Q: The target is a DUF7683 domain-containing protein from an unclassified Streptomyces, and the binder is a nanobody, numbered sequentially along its chain.

Target sequence: MIIYVVTEFDKATEELLSEVQLENPDGTELAQLFNEPLNTFVNSYPIGTKEAEALATRYGLKFDLTKNNYFLDPYSEGA

Starting nanobody: DVQLQASGGGSVQAGGSLRLSCVASQNVSSFDSLGWYRQVPGSQRERVALILNGRPYYAGSVEGRFTISRDNAKNSIYLQMNNLKPEDSAVYYCRAKSGSSYWGQGTQVTVSS

In silico complex, binder last:
Amino acid sequence: MIIYVVTEFDKATEELLSEVQLENPDGTELAQLFNEPLNTFVNSYPIGTKEAEALATRYGLKFDLTKNNYFLDPYSEGA
Amino acid sequence: DVQLQASGGGSVQAGGSLRLSCVASQNVSSFDSLGWYRQVPGSQRERVALILNGRPYYAGSVEGRFTISRDNAKNSIYLQMNNLKPEDSAVYYCRAKSGSSYWGQGTQVTVSS
Repeated sequence: MIIYVVTEFDKATEELLSEVQLENPDGTELAQLFNEPLNTFVNSYPIGTKEAEALATRYGLKFDLTKNNYFLDPYSEGA
Repeated sequence: DVQLQASGGGSVQAGGSLRLSCVASQNVSSFDSLGWYRQVPGSQRERVALILNGRPYYAGSVEGRFTISRDNAKNSIYLQMNNLKPEDSAVYYCRAKSGSSYWGQGTQVTVSS
């Protein structure tokens, strides 16, 4: 099972501010949003304006791209 | 206030193994999430491994090589690191979250080729 976490960092201090797990994620849709094949969608992906708008609409998240950096972080469940 | 004490770092050659430990001042089962992060100078902290709802999750770069675990009786979380690579060199921080985040002080891992 793969979970997806949105990670928020302060641009100025680089401090990790929050981690939000996406509820009921659609991995195929997420991979398409980041222009990645699903089978290689395993890295940490920067969330820019396009991605933030889609994620806000689909998952109800709020972004402040002027103040913070955001990443979409897939995690694989281990055995 | 929650305190986390990280240990187990050191220097190893590529292909080697290390086991990191993190002892919490309260029961680790009381946290929403437990995890390990790492940081090299000049970069943001990078996720490594996470325990969420009792299940382990891994970044793709460490999957199959690293194992996160916990021992509730010892109030501890662990990171077993096998087949270490120079790219794994960093300060490793443990983290526990229950509303607020609590961080360990870090333990240095250095992998030489």

How does the starting design sit?

A: Its CDR2 lies along the target's Y75 to G78, with P56 and Y58 making backbone hydrogen bonds. Framework R47 forms a salt bridge with target D73, while framework Y37 and R95 in CDR3 converge on target E19. All structures and binding outcomes here are computed, not measured in a lab.

Q: Does the R95G variant hold the target more tightly?

A: Seemingly not; its predicted grip loosens. Glycine removes the CDR3 salt bridge to target E19, and no reliable binding arrangement emerges. That charge pair probably helps anchor the nanobody. The starting design remains the running best.

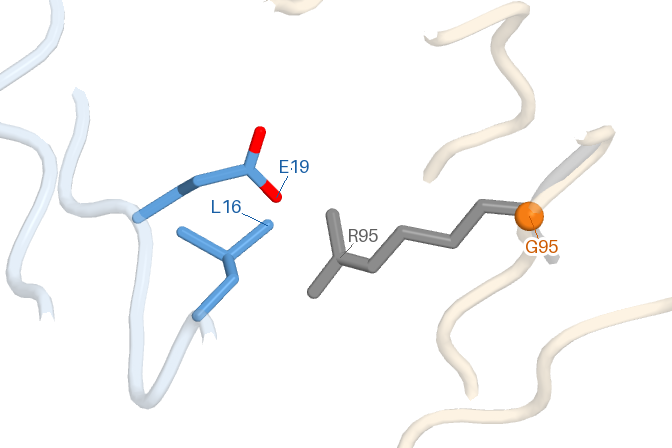
R95G overlaid on the earlier pose near target L16 and E19, with the old side chain gray, the new one orange and target residues blue. Throughout, dashed lines are the polar contacts of just the one model drawn; the description keeps to bonds found in a majority of the models.

Q: Would Y57I with K97L be preferred over the running best?

A: Yes, it is predicted to bind better, and both changes carry forward. In CDR2, isoleucine keeps the tyrosine's contacts with target I3 and Y75 but gives up M1, S76 and E77. In CDR3, leucine rests against target S18, where lysine has no steady partner. Binder S33 gains a hydrogen bond to target E19, while some other packing disappears. Either change could be responsible.

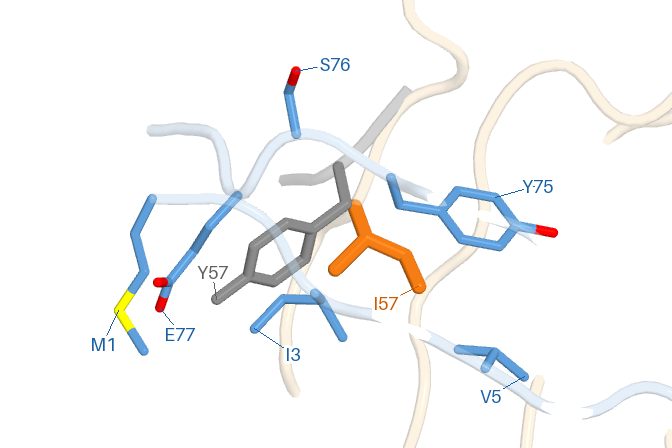
Y57I near target I3, Y75 and E77.

Q: With S33M and Y58I, does the binder become less sticky?

A: Yes, far less in the prediction, which finds no dependable pose. Methionine cannot replace the hydrogen bond from S33 in CDR1 to target E19. Isoleucine removes the CDR2 ring lying against target G78. Either loss could matter.

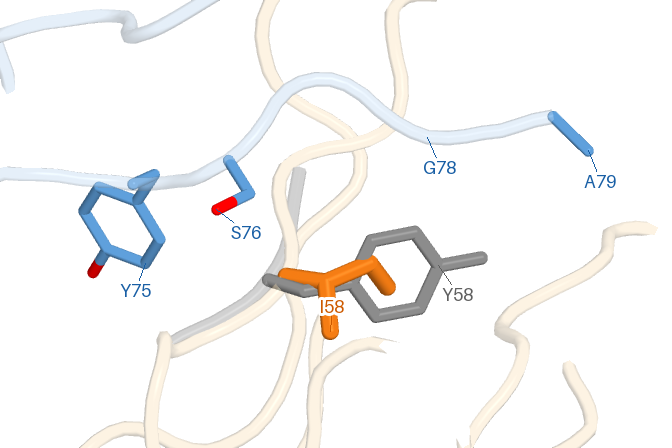
Y58I overlaid on the earlier pose near target S76 and G78.

Q: Is the S101A variant a weaker or stronger partner?

A: Apparently neither; predicted binding is about the same, so the running best stands. This CDR3 residue loses its hydrogen bond to the backbone of target L16 but still touches that leucine, suggesting the hydroxyl is dispensable.

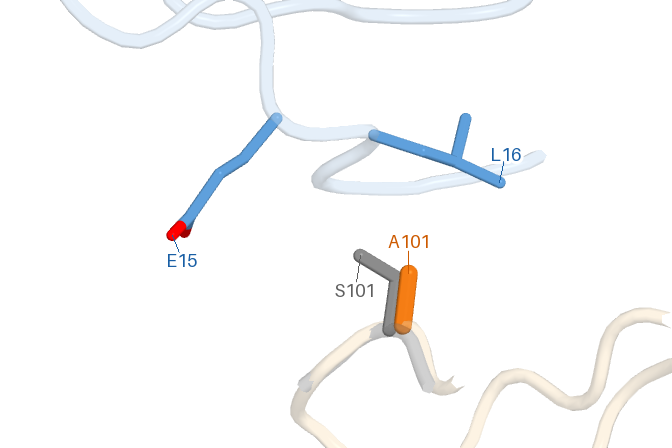
S101A near target E15 and L16.

Q: Does R55L tighten the hold?

A: Seemingly yes; predicted binding improves, and this becomes the running best. The CDR2 arginine forms a salt bridge with target E77, whereas leucine nestles against both I3 and E77. Covering the nonpolar I3 may be worth more than a charge pair that competes with water.

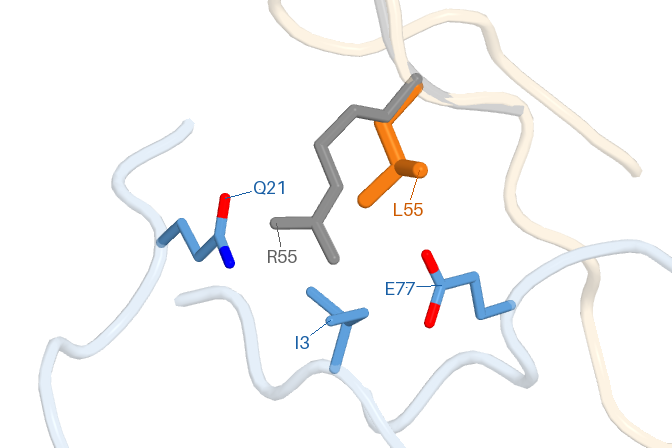
R55L near target I3 and E77.

Q: Would Y58W be preferred for engaging the target?

A: No, the running best is predicted to bind better. Tryptophan keeps the backbone hydrogen bond to target S76 and extends its packing from G78 to S76 and A79. Binder E63 also gains a hydrogen bond to target S76. These added contacts do not explain the decline.

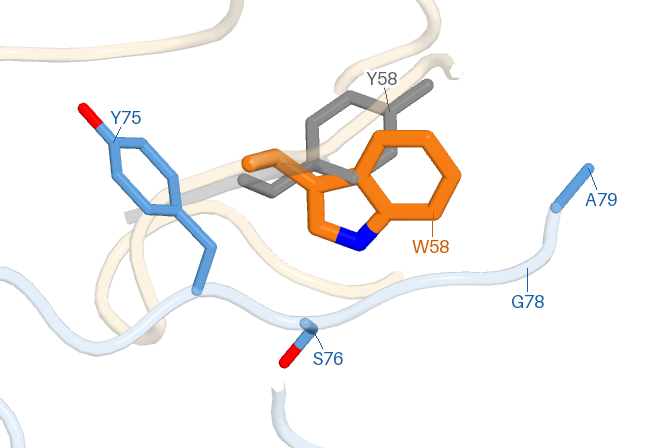
Y58W near target S76, G78 and A79.

Q: Do Y58D and S101V together make the binder less sticky?

A: Yes, much less by prediction, with no convincing placement. Aspartate swaps the ring against target G78 for a negative charge near an already acidic surface. Valine puts a branched side chain beside target L16 in place of the hydrogen-bonding serine. Their effects cannot be separated.

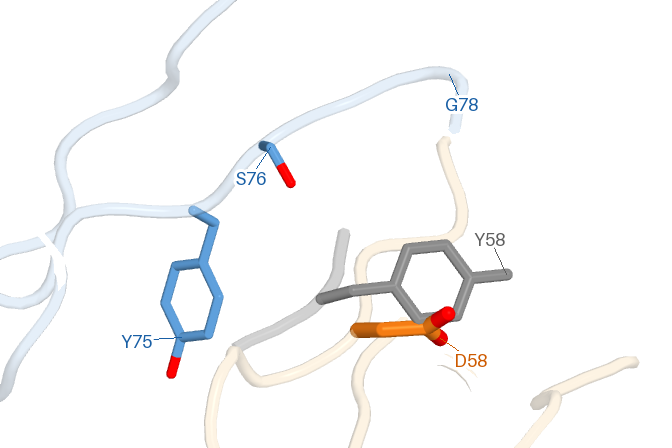
Y58D near target Y75, S76 and G78.

Q: Does I57Y make a weaker or stronger partner?

A: Weaker, the prediction suggests. The restored tyrosine touches target I3 and Y75, as isoleucine does, and adds E77. However, binder L55 loses its contacts with target I3 and E77, so the ring may be crowding out its neighbor.

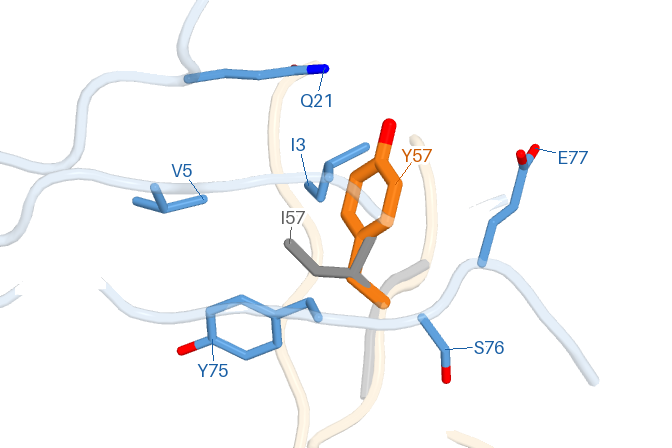
I57Y near target I3, Y75 and E77.

Q: Does I57Y combined with L97R grip more tightly?

A: Seemingly not; the predicted grip loosens greatly, and the complex has no clear arrangement. Besides the ring returning beside target I3 and Y75, a charged arginine replaces the leucine lying along target L17 and S18. Since I57Y alone costs less, L97R probably adds to the damage.

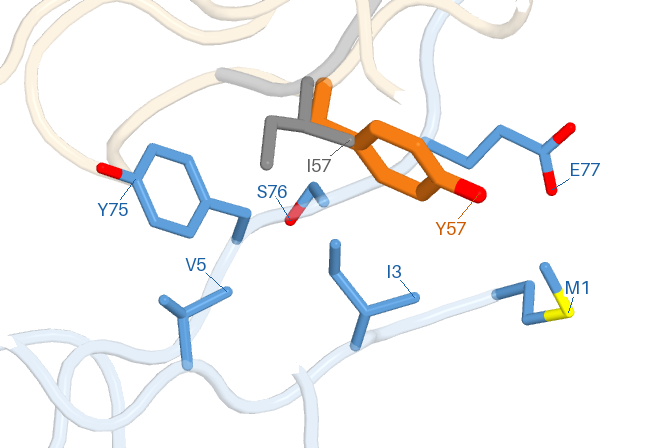
I57Y, from the paired change, near target I3 and Y75.

Q: Would L50F be preferred over the running best?

A: No, it is predicted to bind far worse, without a trustworthy pose. L50 in CDR2 sits against target Y75. Phenylalanine is also nonpolar, but its larger, rigid ring may not fit that space.

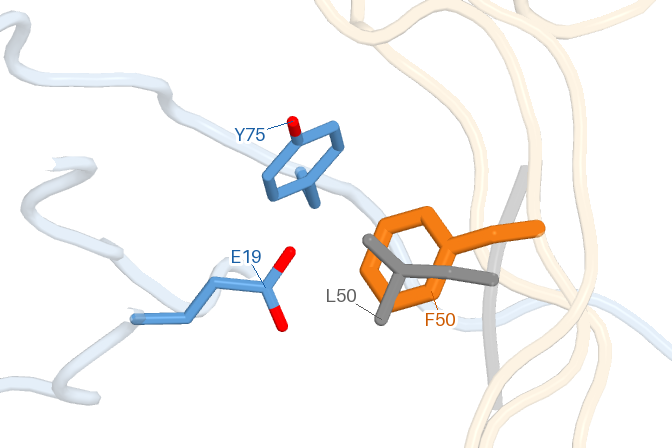
L50F near target E19 and Y75.

Q: With L50F and L52H together, is the binder less sticky?

A: Yes, predicted binding drops sharply, and the placement is uncertain. L52 in CDR2 only grazes target V5, E19 and Q21. Histidine there does not rescue the phenylalanine beside target Y75, and its own effect is hidden because L50F is so costly alone.

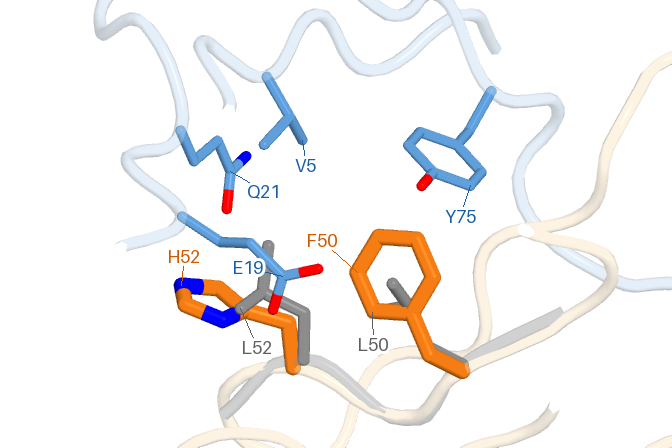
L52H and L50F overlaid on the earlier pose near target V5, E19, Q21 and Y75.

Q: Is L52P a weaker or stronger partner?

A: Much weaker, it appears, with no reliable predicted pose. Although the leucine only brushes target V5, E19 and Q21, proline restricts the backbone and removes an amide hydrogen, which may distort CDR2.

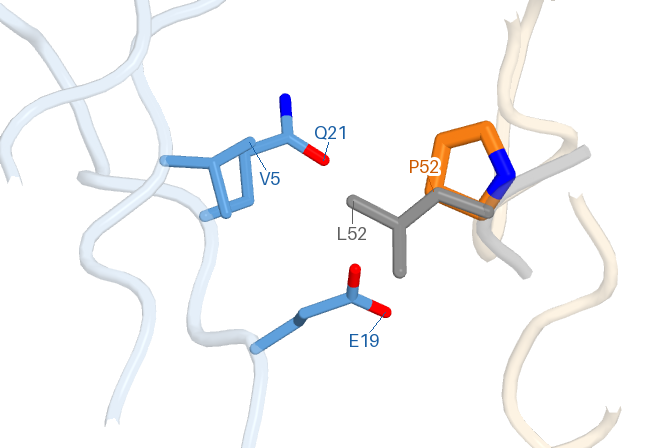
L52P overlaid on the earlier pose near target V5, E19 and Q21.

Q: Does the P56K variant hold on more tightly?

A: Seemingly yes; it is predicted to bind better and becomes the running best. Lysine keeps this CDR2 position's backbone hydrogen bond to target G78 and adds contact with A79. Binder Y37 gains a hydrogen bond to target E19, and binder L50 and L52 settle against target E19 and V5 respectively, though L55 leaves target E77. No new salt bridge appears, so the benefit may come from the long side chain and a loop that seats better.

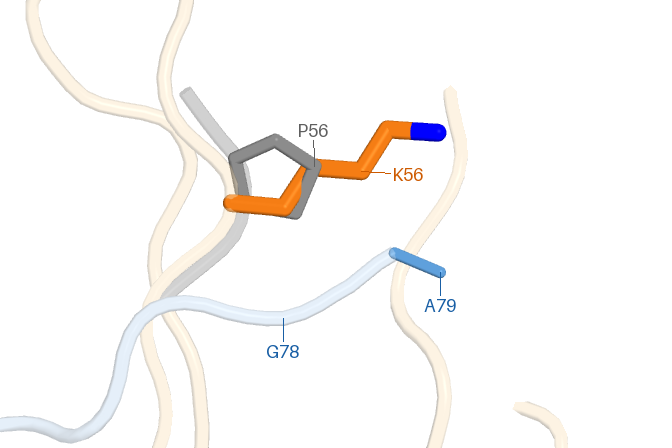
P56K near target G78 and A79.

Q: Would S33N with L52Y be preferred?

A: No, the running best is far ahead in predicted binding, and the variant finds no convincing pose. Asparagine enlarges the hydrogen-bond partner of target E19, while tyrosine replaces the leucine against target V5. Crowding is plausible at either site.

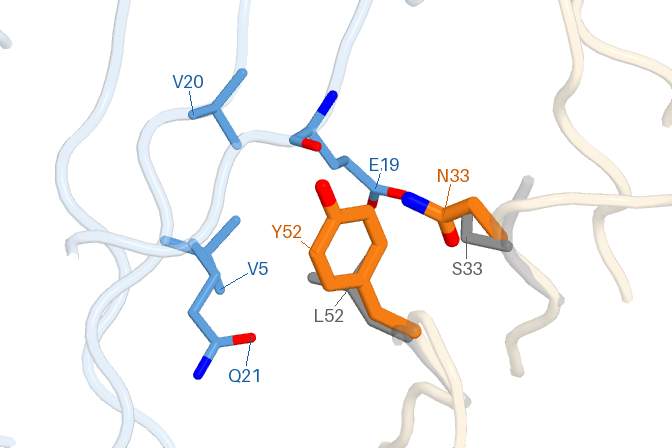
L52Y and S33N overlaid on the earlier pose near target V5, E19 and Q21.

Q: Does S101H make the binder less sticky?

A: Yes, far less in the prediction. Serine rests against target L16, whereas histidine shifts to L17 and hydrogen-bonds to the backbone of both. Meanwhile, binder L97 loses contact with target E19, and binder I57 with target E77. The larger side chain may push the nanobody out of position despite its new bonds.

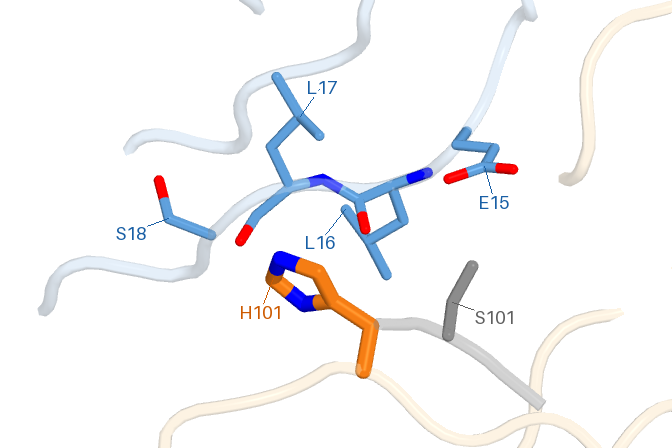
S101H near target L16, L17 and S18.

Q: Is I57M with S101A a weaker or stronger partner?

A: Stronger, by prediction, and both changes enter the running best. Methionine keeps contact with target I3 and Y75 while letting go of E77, and alanine only skims target L16. The earlier neutral result for S101A hints that the flexible methionine is responsible, but that comparison uses a different background.

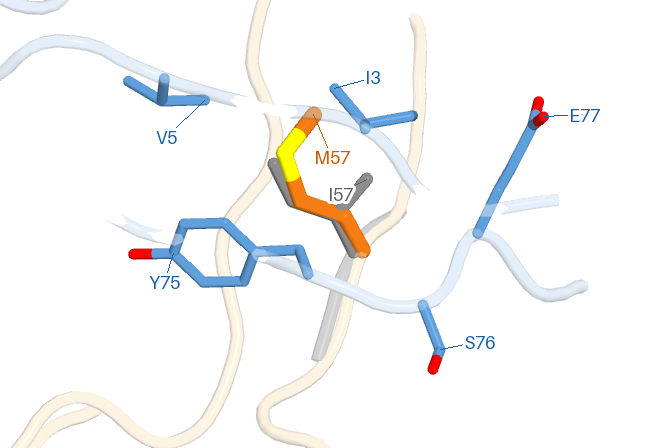
I57M near target I3, Y75 and E77.

Q: Do L50I and Y58G together tighten the grip?

A: Seemingly not; predicted binding is much weaker, with no settled arrangement. Isoleucine reshapes the side chain against target E19 and Y75. Glycine removes the ring that covers target G78 and hydrogen-bonds to the A79 backbone, and it may loosen the backbone pairing with S76. Neither change can be singled out.

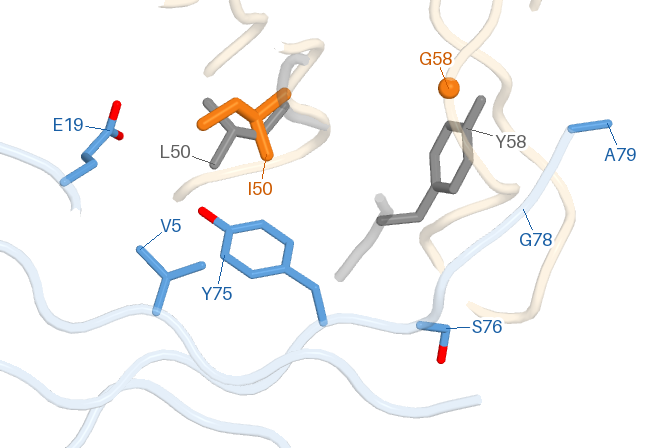
L50I and Y58G overlaid on the earlier pose near target E19, Y75, G78 and A79.

Q: Would M57S be preferred over the running best?

A: No, it is predicted to bind far worse. Serine still touches target I3 and Y75 but offers little nonpolar surface. Binder L55 slips from target I3 to E77, and L50 loses target E19, though L52 gains target Q21. The patch probably needs more hydrophobic bulk.

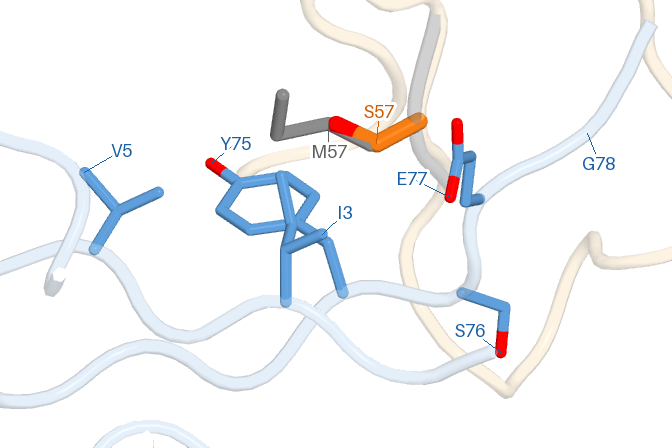
M57S near target I3 and Y75.

Q: With S33N and K56S, does the binder become less sticky?

A: Yes, much less in the prediction. Asparagine keeps the hydrogen bond to target E19, and serine keeps the backbone bond to target G78 but loses A79. Binder L52, N53 and L55 part from target V5, Q21 and I3 respectively, while W103 gains target L16. CDR2 seems to sit less snugly, though either change could cause that.

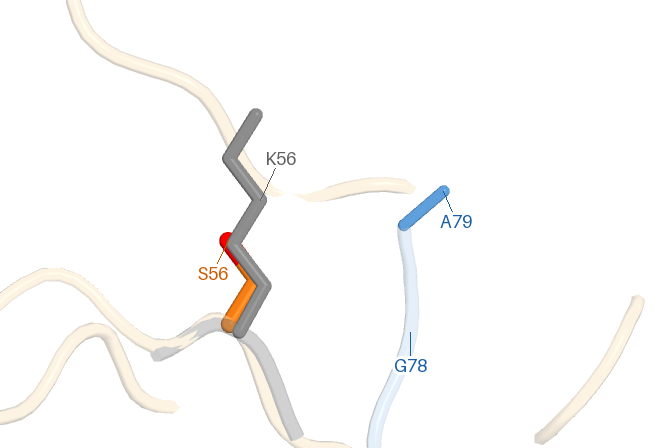
K56S near target G78 and A79.

Q: Which design comes out best overall?

A: The one carrying R55L, P56K, Y57M, K97L and S101A. It is predicted to bind far better than the start, with a confidently modelled interface.

Final nanobody: DVQLQASGGGSVQAGGSLRLSCVASQNVSSFDSLGWYRQVPGSQRERVALILNGLKMYAGSVEGRFTISRDNAKNSIYLQMNNLKPEDSAVYYCRALSGSAYWGQGTQVTVSS

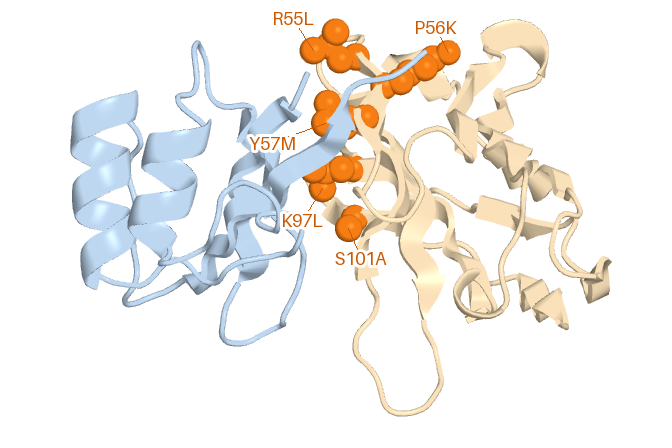
The final complex, with the target pale blue, the binder pale orange and side chains that differ from the start as orange spheres.

Q: What does this target want from a binder?

A: The predictions favor polar partners around target E19: a salt bridge from binder R95 and hydrogen bonds from S33 and Y37. Binder R47 pairs with target D73, though no design tests its importance.

They also favor nonpolar, nonaromatic side chains over target I3, V5 and Y75: leucine at binder positions 50, 52 and 55, and methionine or isoleucine at 57. Binder K56 and Y58 pair with the target's backbone at G78 and S76, and their side chains cover G78 and A79. Near target L16 and S18, the favored designs have leucine at binder position 97 and a small serine or alanine at 101.

The predictions argue against removing the binder's R95, placing proline at 52, shrinking 57 to serine, and introducing F50, Y57, W58 or H101. Replacing binder S33 also looks risky, though it is only tried alongside other changes. Overall, they favor side chains that let neighboring residues stay seated over ones that merely add contacts.